The binder covers a surface of short helices and connecting loops on an HTH cro/C1-type domain-containing protein from Bacillaceae. This surface is largely nonpolar, with a glutamate and an arginine among its exposed side chains. The binder is a nanobody, numbered sequentially along its chain. All structures and binding outcomes here are computed, and none has been measured.

Target: MSSKLTEFGRMTRKLRVEHDEYLKDMAGHLGVTPAYLSAVERGQRNAPYEWVGLLQIAYGLTHDVAERLKQALAESRAYAKLDISHLSAGDRRFMELIAERLQSFDEEER

Starting nanobody: QVQLQESGGGLVQPGGSLRLSCAASGSIGGVNLMGWYRQTPGNQRELVATISSSGRTLYADSLKGRFTISRENAENTVYLQMNSLKPEDTAIYYCKYSFLDPSDDLLHYWGQGTQVTVSS

A model of the two together, with the target as the first chain:
């Protein structure tokens, strides 16, 4: 289980701090539990792109910020899918590089 | 499974009013979000309004003050009261429900859409 925030999660936490809101308040805007929102922020659950529009209205986001948030959500999904990627012949070496990276994370986590 | 049924669309003159409704059949979770989106040809669906299971509402800025969302929890029904309608409000209106199932997976369902046409 990853303890790190995705870029999406870093942005949503920043929004809560800037607006004096708690996790439960943002989860309320999205119609989910605080636990579910926390899981999305950590890349453990996916969320629909419609969340960007909900957050844009709830927190008064500019178009540029909303686009960055949309991109961050898309990158969160890509990271989750890369954990299960299927390989072509050339991708076996890429998988070994990913496995080496994962081993260094495990050593750091203890 | 959840099925959504919209009603209340139609043809109306500028300045008129319509009330859309959307009822869900089947079981939905206690923490949920009900809402309305609209779509014109060649464009993405845009958010109109949402209302959460706790009653918290959100409205698109361009529609503020003219539209009111409400819900009836006993009937799993969401309503959109649209007043002072303008030709720019002409679109297909879709209801959307989202909720967590017992396995904590986020489910979402879209209605089939109802046409609203505002013309002189």
């Amino acid at each position: 289980m990853s303890s790190k925030l995705t870029e999406f999660g870093r942005m949503t936490r920043k929004l809560r701090v800037e607006h004096d809101e708690y996790l439960k308040d943002m989860a309320g805007h999205l119609g989910v539990t605080p636990a579910y929102l926390s899981a999305v922020e950590r890349g453990q659950r996916n969320a629909p792109y419609e969340w960007v529009g909900l957050l844009q209205i709830a927190y008064g986001l500019t178009h540029d910020v909303a686009e960055r948030l949309k991109q961050a959500l898309a990158e969160s999904r890509a990271y989750a899918k890369l954990d299960i990627s299927h390989l072509s012949a050339g991708d076996r070496r890429f998988m070994e590089l990913i496995a080496e990276r994962l081993q260094s994370f495990d050593e750091e986590e203890r | 499974q959840v099925q959504l049924q919209e009603s209340g669309g139609g043809l109306v003159q500028p300045g008129g009013s319509l009330r859309l409704s959307c009822a869900a059949s089947g079981s939905i979770g206690g923490v949920n979000l009900m809402g309305w989106y609209r779509q014109t040809p060649g464009n993405q669906r845009e958010l109109v309004a949402t209302i959460s299971s706790s009653g918290r509402t959100l409205y698109a800025d361009s529609l503020k003050g003219r539209f009111t969302i409400s819900r009836e929890n006993a009937e799993n029904t969401v309503y959109l009261q649209m007043n002072s309608l303008k030709p720019e409000d002409t679109a297909i209106y879709y209801c959307k429900y989202s909720f967590l199932d017992p396995s904590d997976d986020l489910l979402h369902y879209w209605g089939q859409g109802t046409q609203v046409t505002v013309s002189s």

Residues belong to the nanobody unless labelled as the target's. Each variant is built on the baseline, the best design so far, and compared with it. Replacements carry forward only when a variant becomes the baseline.

The first variant combines R56S and K96G. R56 in CDR2 rests against target G28, and K96 in CDR3 forms a salt bridge with target E50. The predicted binding verdict is strongly unfavorable, and no reliable complex emerges. Glycine cannot pair with the glutamate, a plausible cause, although the two replacements are not separated.

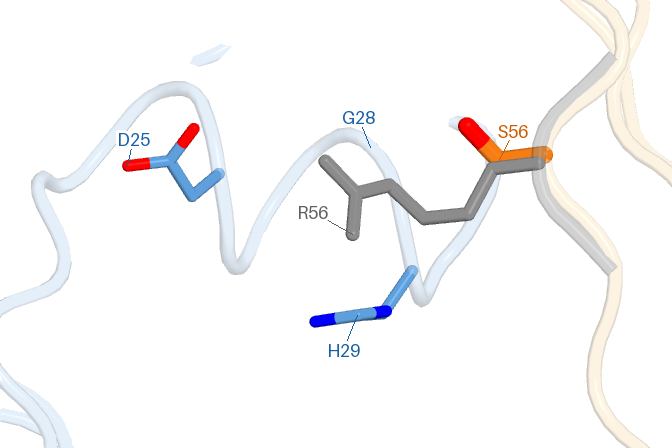
R56S near target D25, G28 and H29, with the old side chain gray, the new one orange and target residues blue. Only one of the repeated predictions is pictured each time, with dashes for its possible hydrogen bonds; some don't hold up in repeat predictions, and the text doesn't count them.

Next come L33I, L58R, Y59F and L100P. L33 in CDR1 contacts target G31 and L54. In CDR2, L58 covers target L54, I57 and A58, while Y59 grazes target I57. L100 in CDR3 meets target T33 and Y36. Against the baseline, predicted binding is much weaker, with no dependable placement. Altering three interface leucines probably disrupts the nonpolar fit.

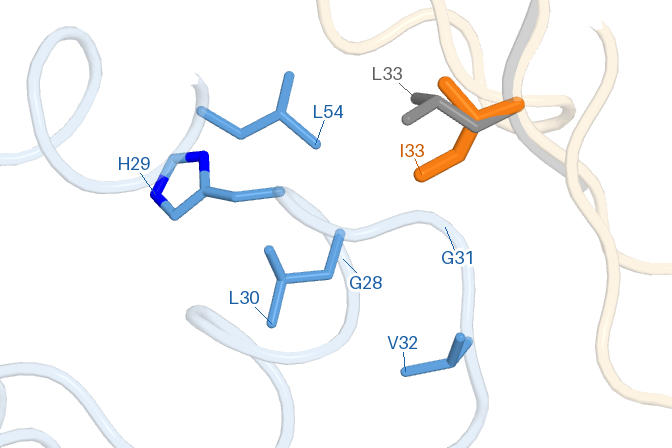
L33I beside target G31 and L54.

D105N alone changes the CDR3 aspartate that forms a salt bridge with target R45. Modelled binding deteriorates sharply, and the docking becomes uncertain. Asparagine keeps the size but loses the charge, suggesting that this baseline relies on the ion pair.

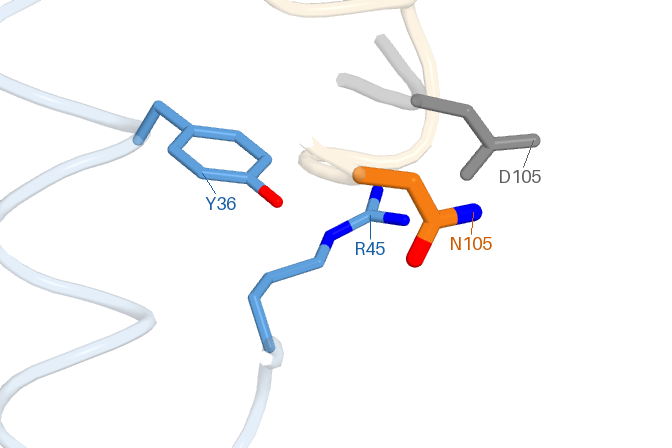
D105N beside target Y36 and R45.

R56N and S103L replace the arginine against target G28 and a CDR3 serine that brushes target R45. The computed verdict is favorable, and this variant becomes the baseline. N56 still meets target G28, and L103 remains marginal. The framework residue Y37 loses its contact with target E50, and D105 no longer holds a steady contact. These changes do not explain the gain or identify the replacement responsible.

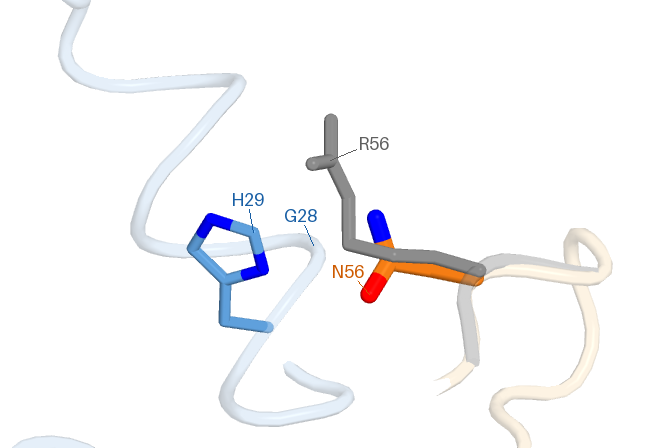
R56N beside target G28 and H29.

L103P changes that leucine, which only skims target R45. Relative to the baseline, expected binding is far weaker, with no credible complex. Since serine and leucine both allow docking, proline probably interferes by restricting the backbone of CDR3.

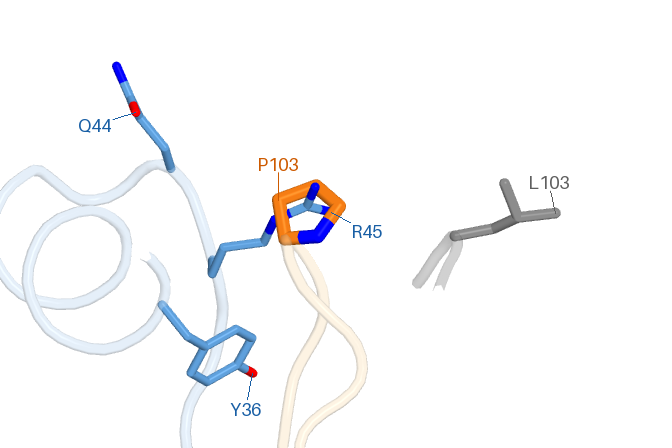
L103P near target Y36, Q44 and R45.

G30S, V31I and L33R in CDR1 are combined with H108G in CDR3. G30 has no stable contact, V31 touches target V32 and T33, L33 lies against target L30, G31 and L54, and H108 grazes target P48. Predicted binding deteriorates greatly, leaving the orientation unresolved. Added bulk and charge on a nonpolar patch may be responsible.

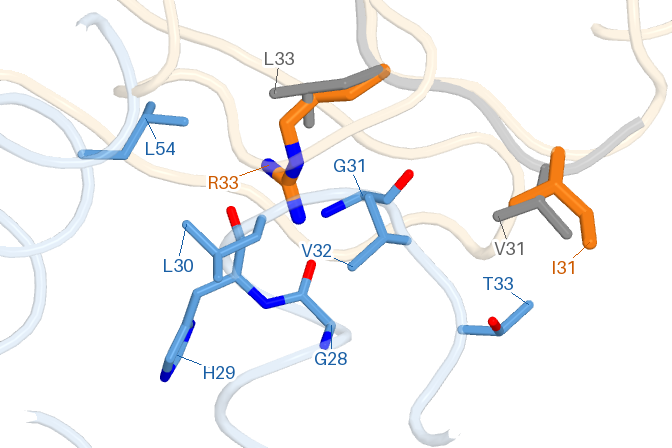
L33R and V31I near target G31, V32, T33 and L54.

D104S, D105N, L107Y and H108G all fall in CDR3. D104 lightly touches target Y36 and R45, H108 brushes target P48, and D105 and L107 have no persistent partner. The predicted verdict is favorable, and all four enter the baseline. S104 makes a backbone hydrogen bond to target R45, and N105 also hydrogen bonds to that arginine. Y107 skims target F105 and E109, G108 skims target E109, and framework W110 regains contact with target E50.

The new hydrogen bonds may account for the gain, though no replacement is isolated. Unlike the earlier D105N, this one has no steady salt bridge to lose, which may explain the different result.

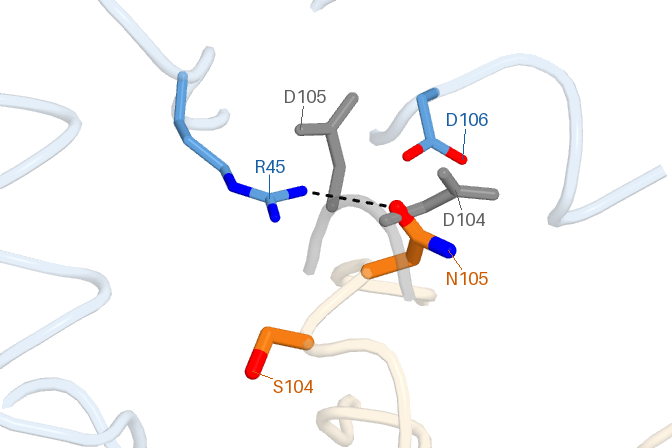
D104S and D105N near target R45 and D106.

S52T adds a methyl group to a CDR2 serine in slight contact with target G28. Compared with the baseline, modelled binding is much weaker, and no trustworthy arrangement is found. The branched side chain may fit less easily beside the target backbone, but so slight a contact explains little.

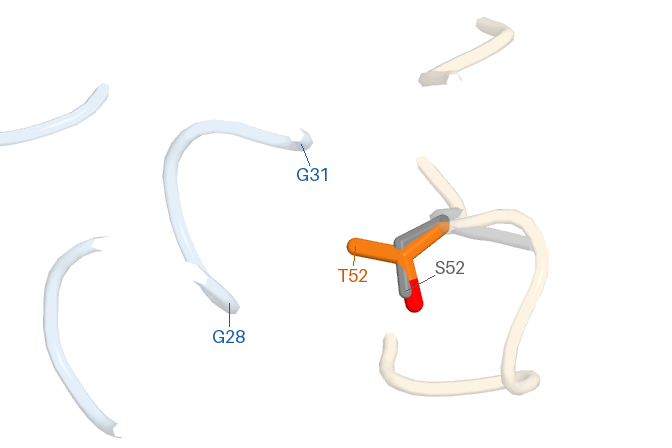
S52T beside target G28 and G31.

K96I, S104N, G108N and Y109M come together. K96 pairs with target E50, S104 has its backbone hydrogen bond to target R45, and G108 and Y109 lightly touch target E109. Computed binding deteriorates severely, without a well-defined complex. As with K96G, the salt bridge cannot form, making the lysine's loss a likely but unproven cause.

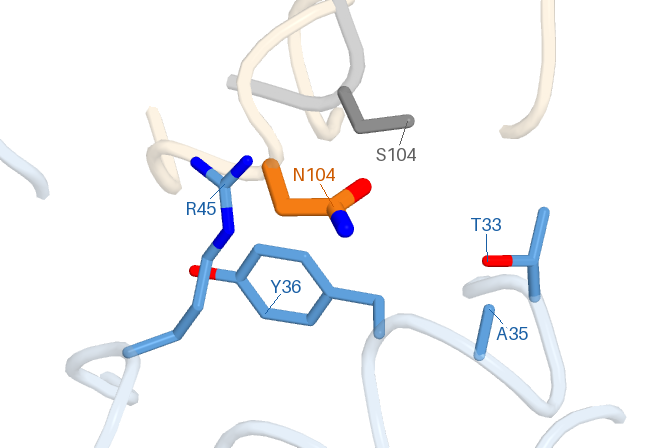
S104N near target T33, A35, Y36 and R45.

L33I is then tested alone, on the leucine contacting target G31 and L54. The predicted verdict is strongly unfavorable, and the nanobody finds no reliable position. Isoleucine is similarly hydrophobic but branches closer to the backbone, so shape appears to matter here. It may also have contributed to the loss in the earlier combination containing L33I.

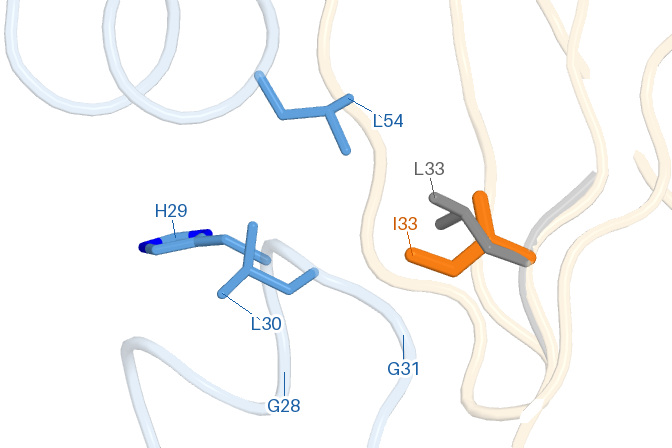
L33I near target L30, G31 and L54.

Another variant combines L33R, S52T, S104D and Y107L. L33 sits against target G31 and L54, S52 grazes target G28, S104 bonds to target R45, and Y107 brushes target F105 and E109. Against the baseline, expected binding is far weaker, although a complex is still modelled.

R33 keeps contact with target L54, hydrogen bonds to the backbone of target L30 and forms a salt bridge with target E50. T52 meets target G31, D104 retains the backbone bond, and L107 has no steady partner. Y37 gains a hydrogen bond to target E50, K96 gains packing against it, and L103 gains a backbone bond to target R45. However, T50 loses target L54 and W110 loses target E50. The added polar contacts may not repay the lost packing and the cost of stripping water from an arginine.

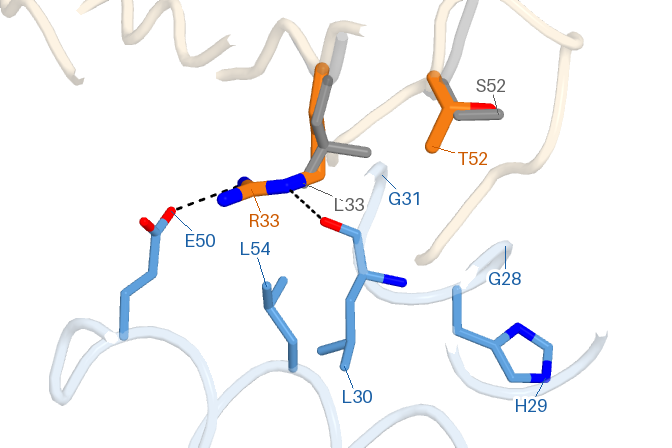
L33R and S52T near target L30, G31, E50 and L54.

N56D, L58Y, Y107L and G108A follow. In this baseline, N56 contacts target G28 and H29 and hydrogen bonds to the histidine, while L58 covers target L54 and A58. Y107 skims target F105 and E109, and G108 skims the latter. Predicted binding deteriorates markedly, with no settled docking. Aspartate lacks asparagine's hydrogen bond donor, and tyrosine may crowd the target helix; either could contribute.

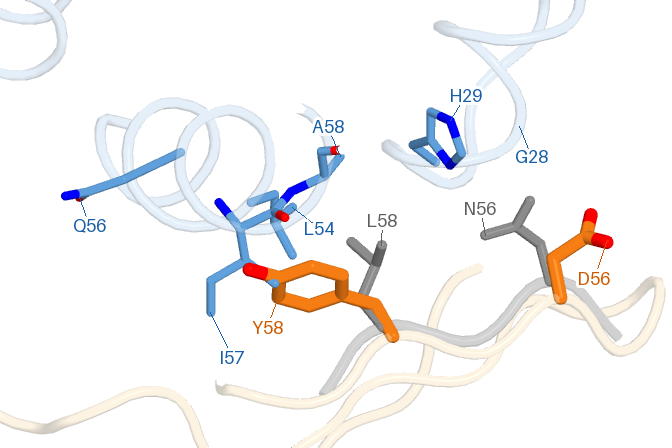
N56D and L58Y near target H29, L54, I57 and A58.

N56L, L58I, Y59L and S98I alter the hydrogen bond partner of target H29, the leucine over target L54 and A58, a tyrosine grazing target I57, and a CDR3 serine without stable contacts. The computed verdict is strongly unfavorable, and the placement is unreliable. Leucine cannot make the side-chain hydrogen bond at 56, and isoleucine reshapes the packing at 58, but their effects cannot be separated.

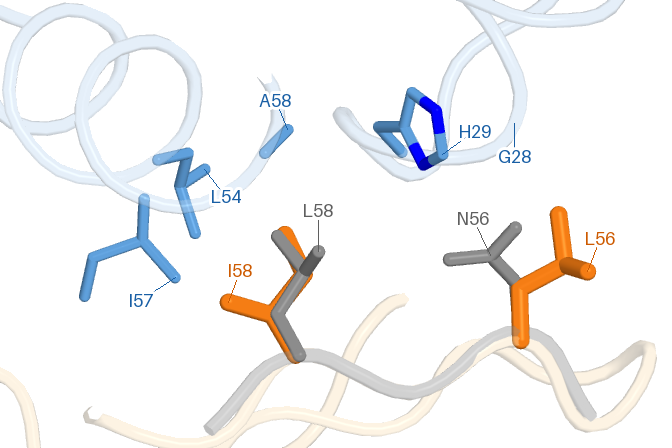
L58I and N56L near target G28, H29, L54 and A58.

S98V, L103W, Y107S and Y109N affect peripheral CDR3 positions. S98 has no steady contact, L103 brushes target R45, Y107 brushes target F105 and E109, and Y109 brushes target E109. Relative to the baseline, predicted binding is much weaker, with no convincing complex. Such light contacts do not explain the loss, which may reflect a change in loop shape.

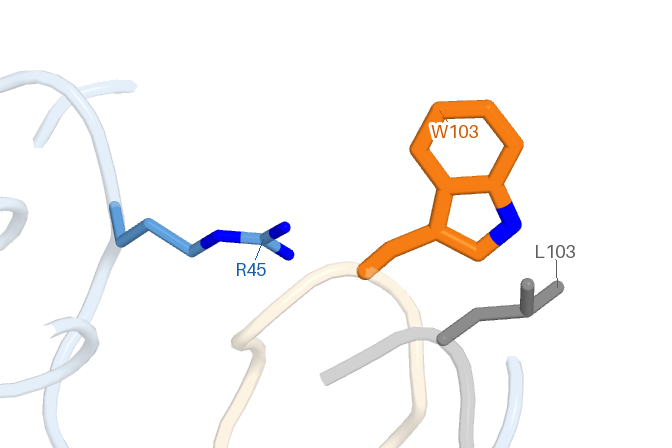
L103W beside target R45.

S104N alone replaces the serine with the backbone hydrogen bond to target R45. Modelled binding improves, and this variant becomes the baseline. N104 keeps the same bond, so the contacts do not explain the gain; asparagine may suit the local backbone conformation. The earlier loss with S104N therefore probably came from the accompanying replacements.

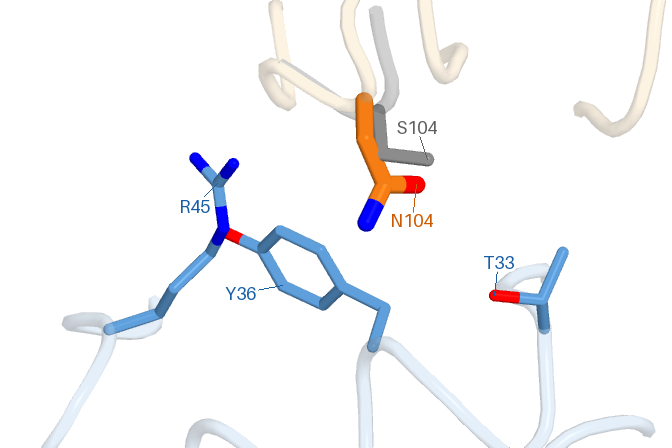
S104N near target T33, Y36 and R45.

G30S, L33R, S98V and N104D are then combined. G30 and S98 lack stable contacts, L33 meets target G31 and L54, and N104 bonds to target R45. The predicted verdict is strongly unfavorable, and no dependable pose results. Loss of L33 is a likely contributor, since every variant replacing it fares badly.

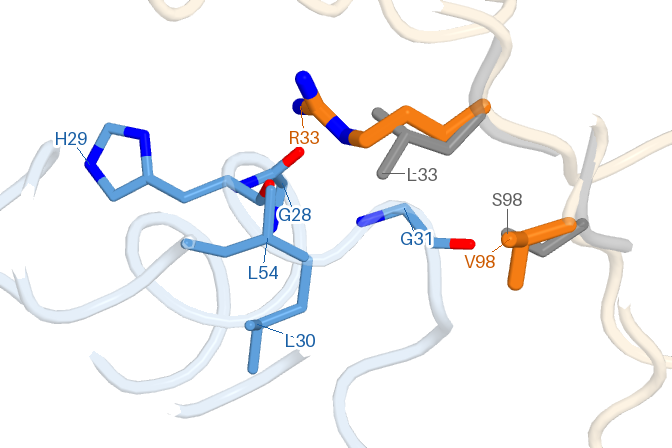
L33R and S98V near target L30, G31 and L54.

The best design carries R56N, S103L, D104N, D105N, L107Y and H108G. It is predicted to bind far better than the starting nanobody, and its interface is modelled with confidence.

Final nanobody: QVQLQESGGGLVQPGGSLRLSCAASGSIGGVNLMGWYRQTPGNQRELVATISSSGNTLYADSLKGRFTISRENAENTVYLQMNSLKPEDTAIYYCKYSFLDPLNNLYGYWGQGTQVTVSS

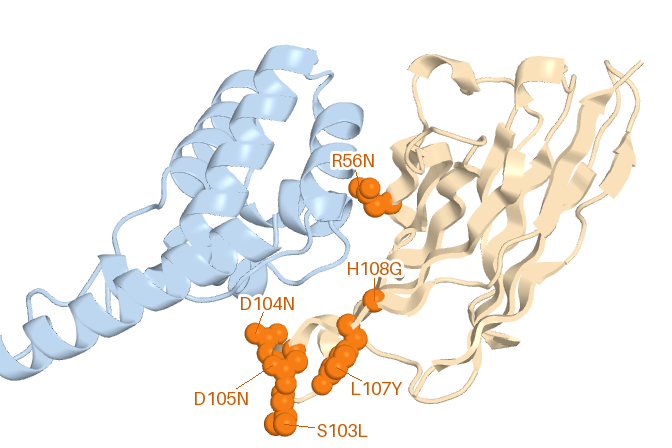
The whole final complex, with the target pale blue, the nanobody pale orange and the side chains that differ from the start as orange spheres.

For this target, the predictions favor two nonpolar patches supported by polar contacts. L33, L47, T50 and L58 gather around target L54, while V31, L100 and L106 cover target V32, with the two leucines reaching target Y36 and L106 extending to target P48 and W51. Leucine is preferred at 33, even over isoleucine. Target E50 is partnered by lysine at 96 and tryptophan at 110. Neutral asparagines suit the polar sites: N56 beside target H29, and N104 and N105 beside target R45.

The predictions argue against isoleucine at 33, threonine at 52, proline at 103, and neutralizing D105 on its own while it holds a salt bridge. Arginine at 33 and replacements of K96 or L58 also look unpromising, although these appear only in combinations.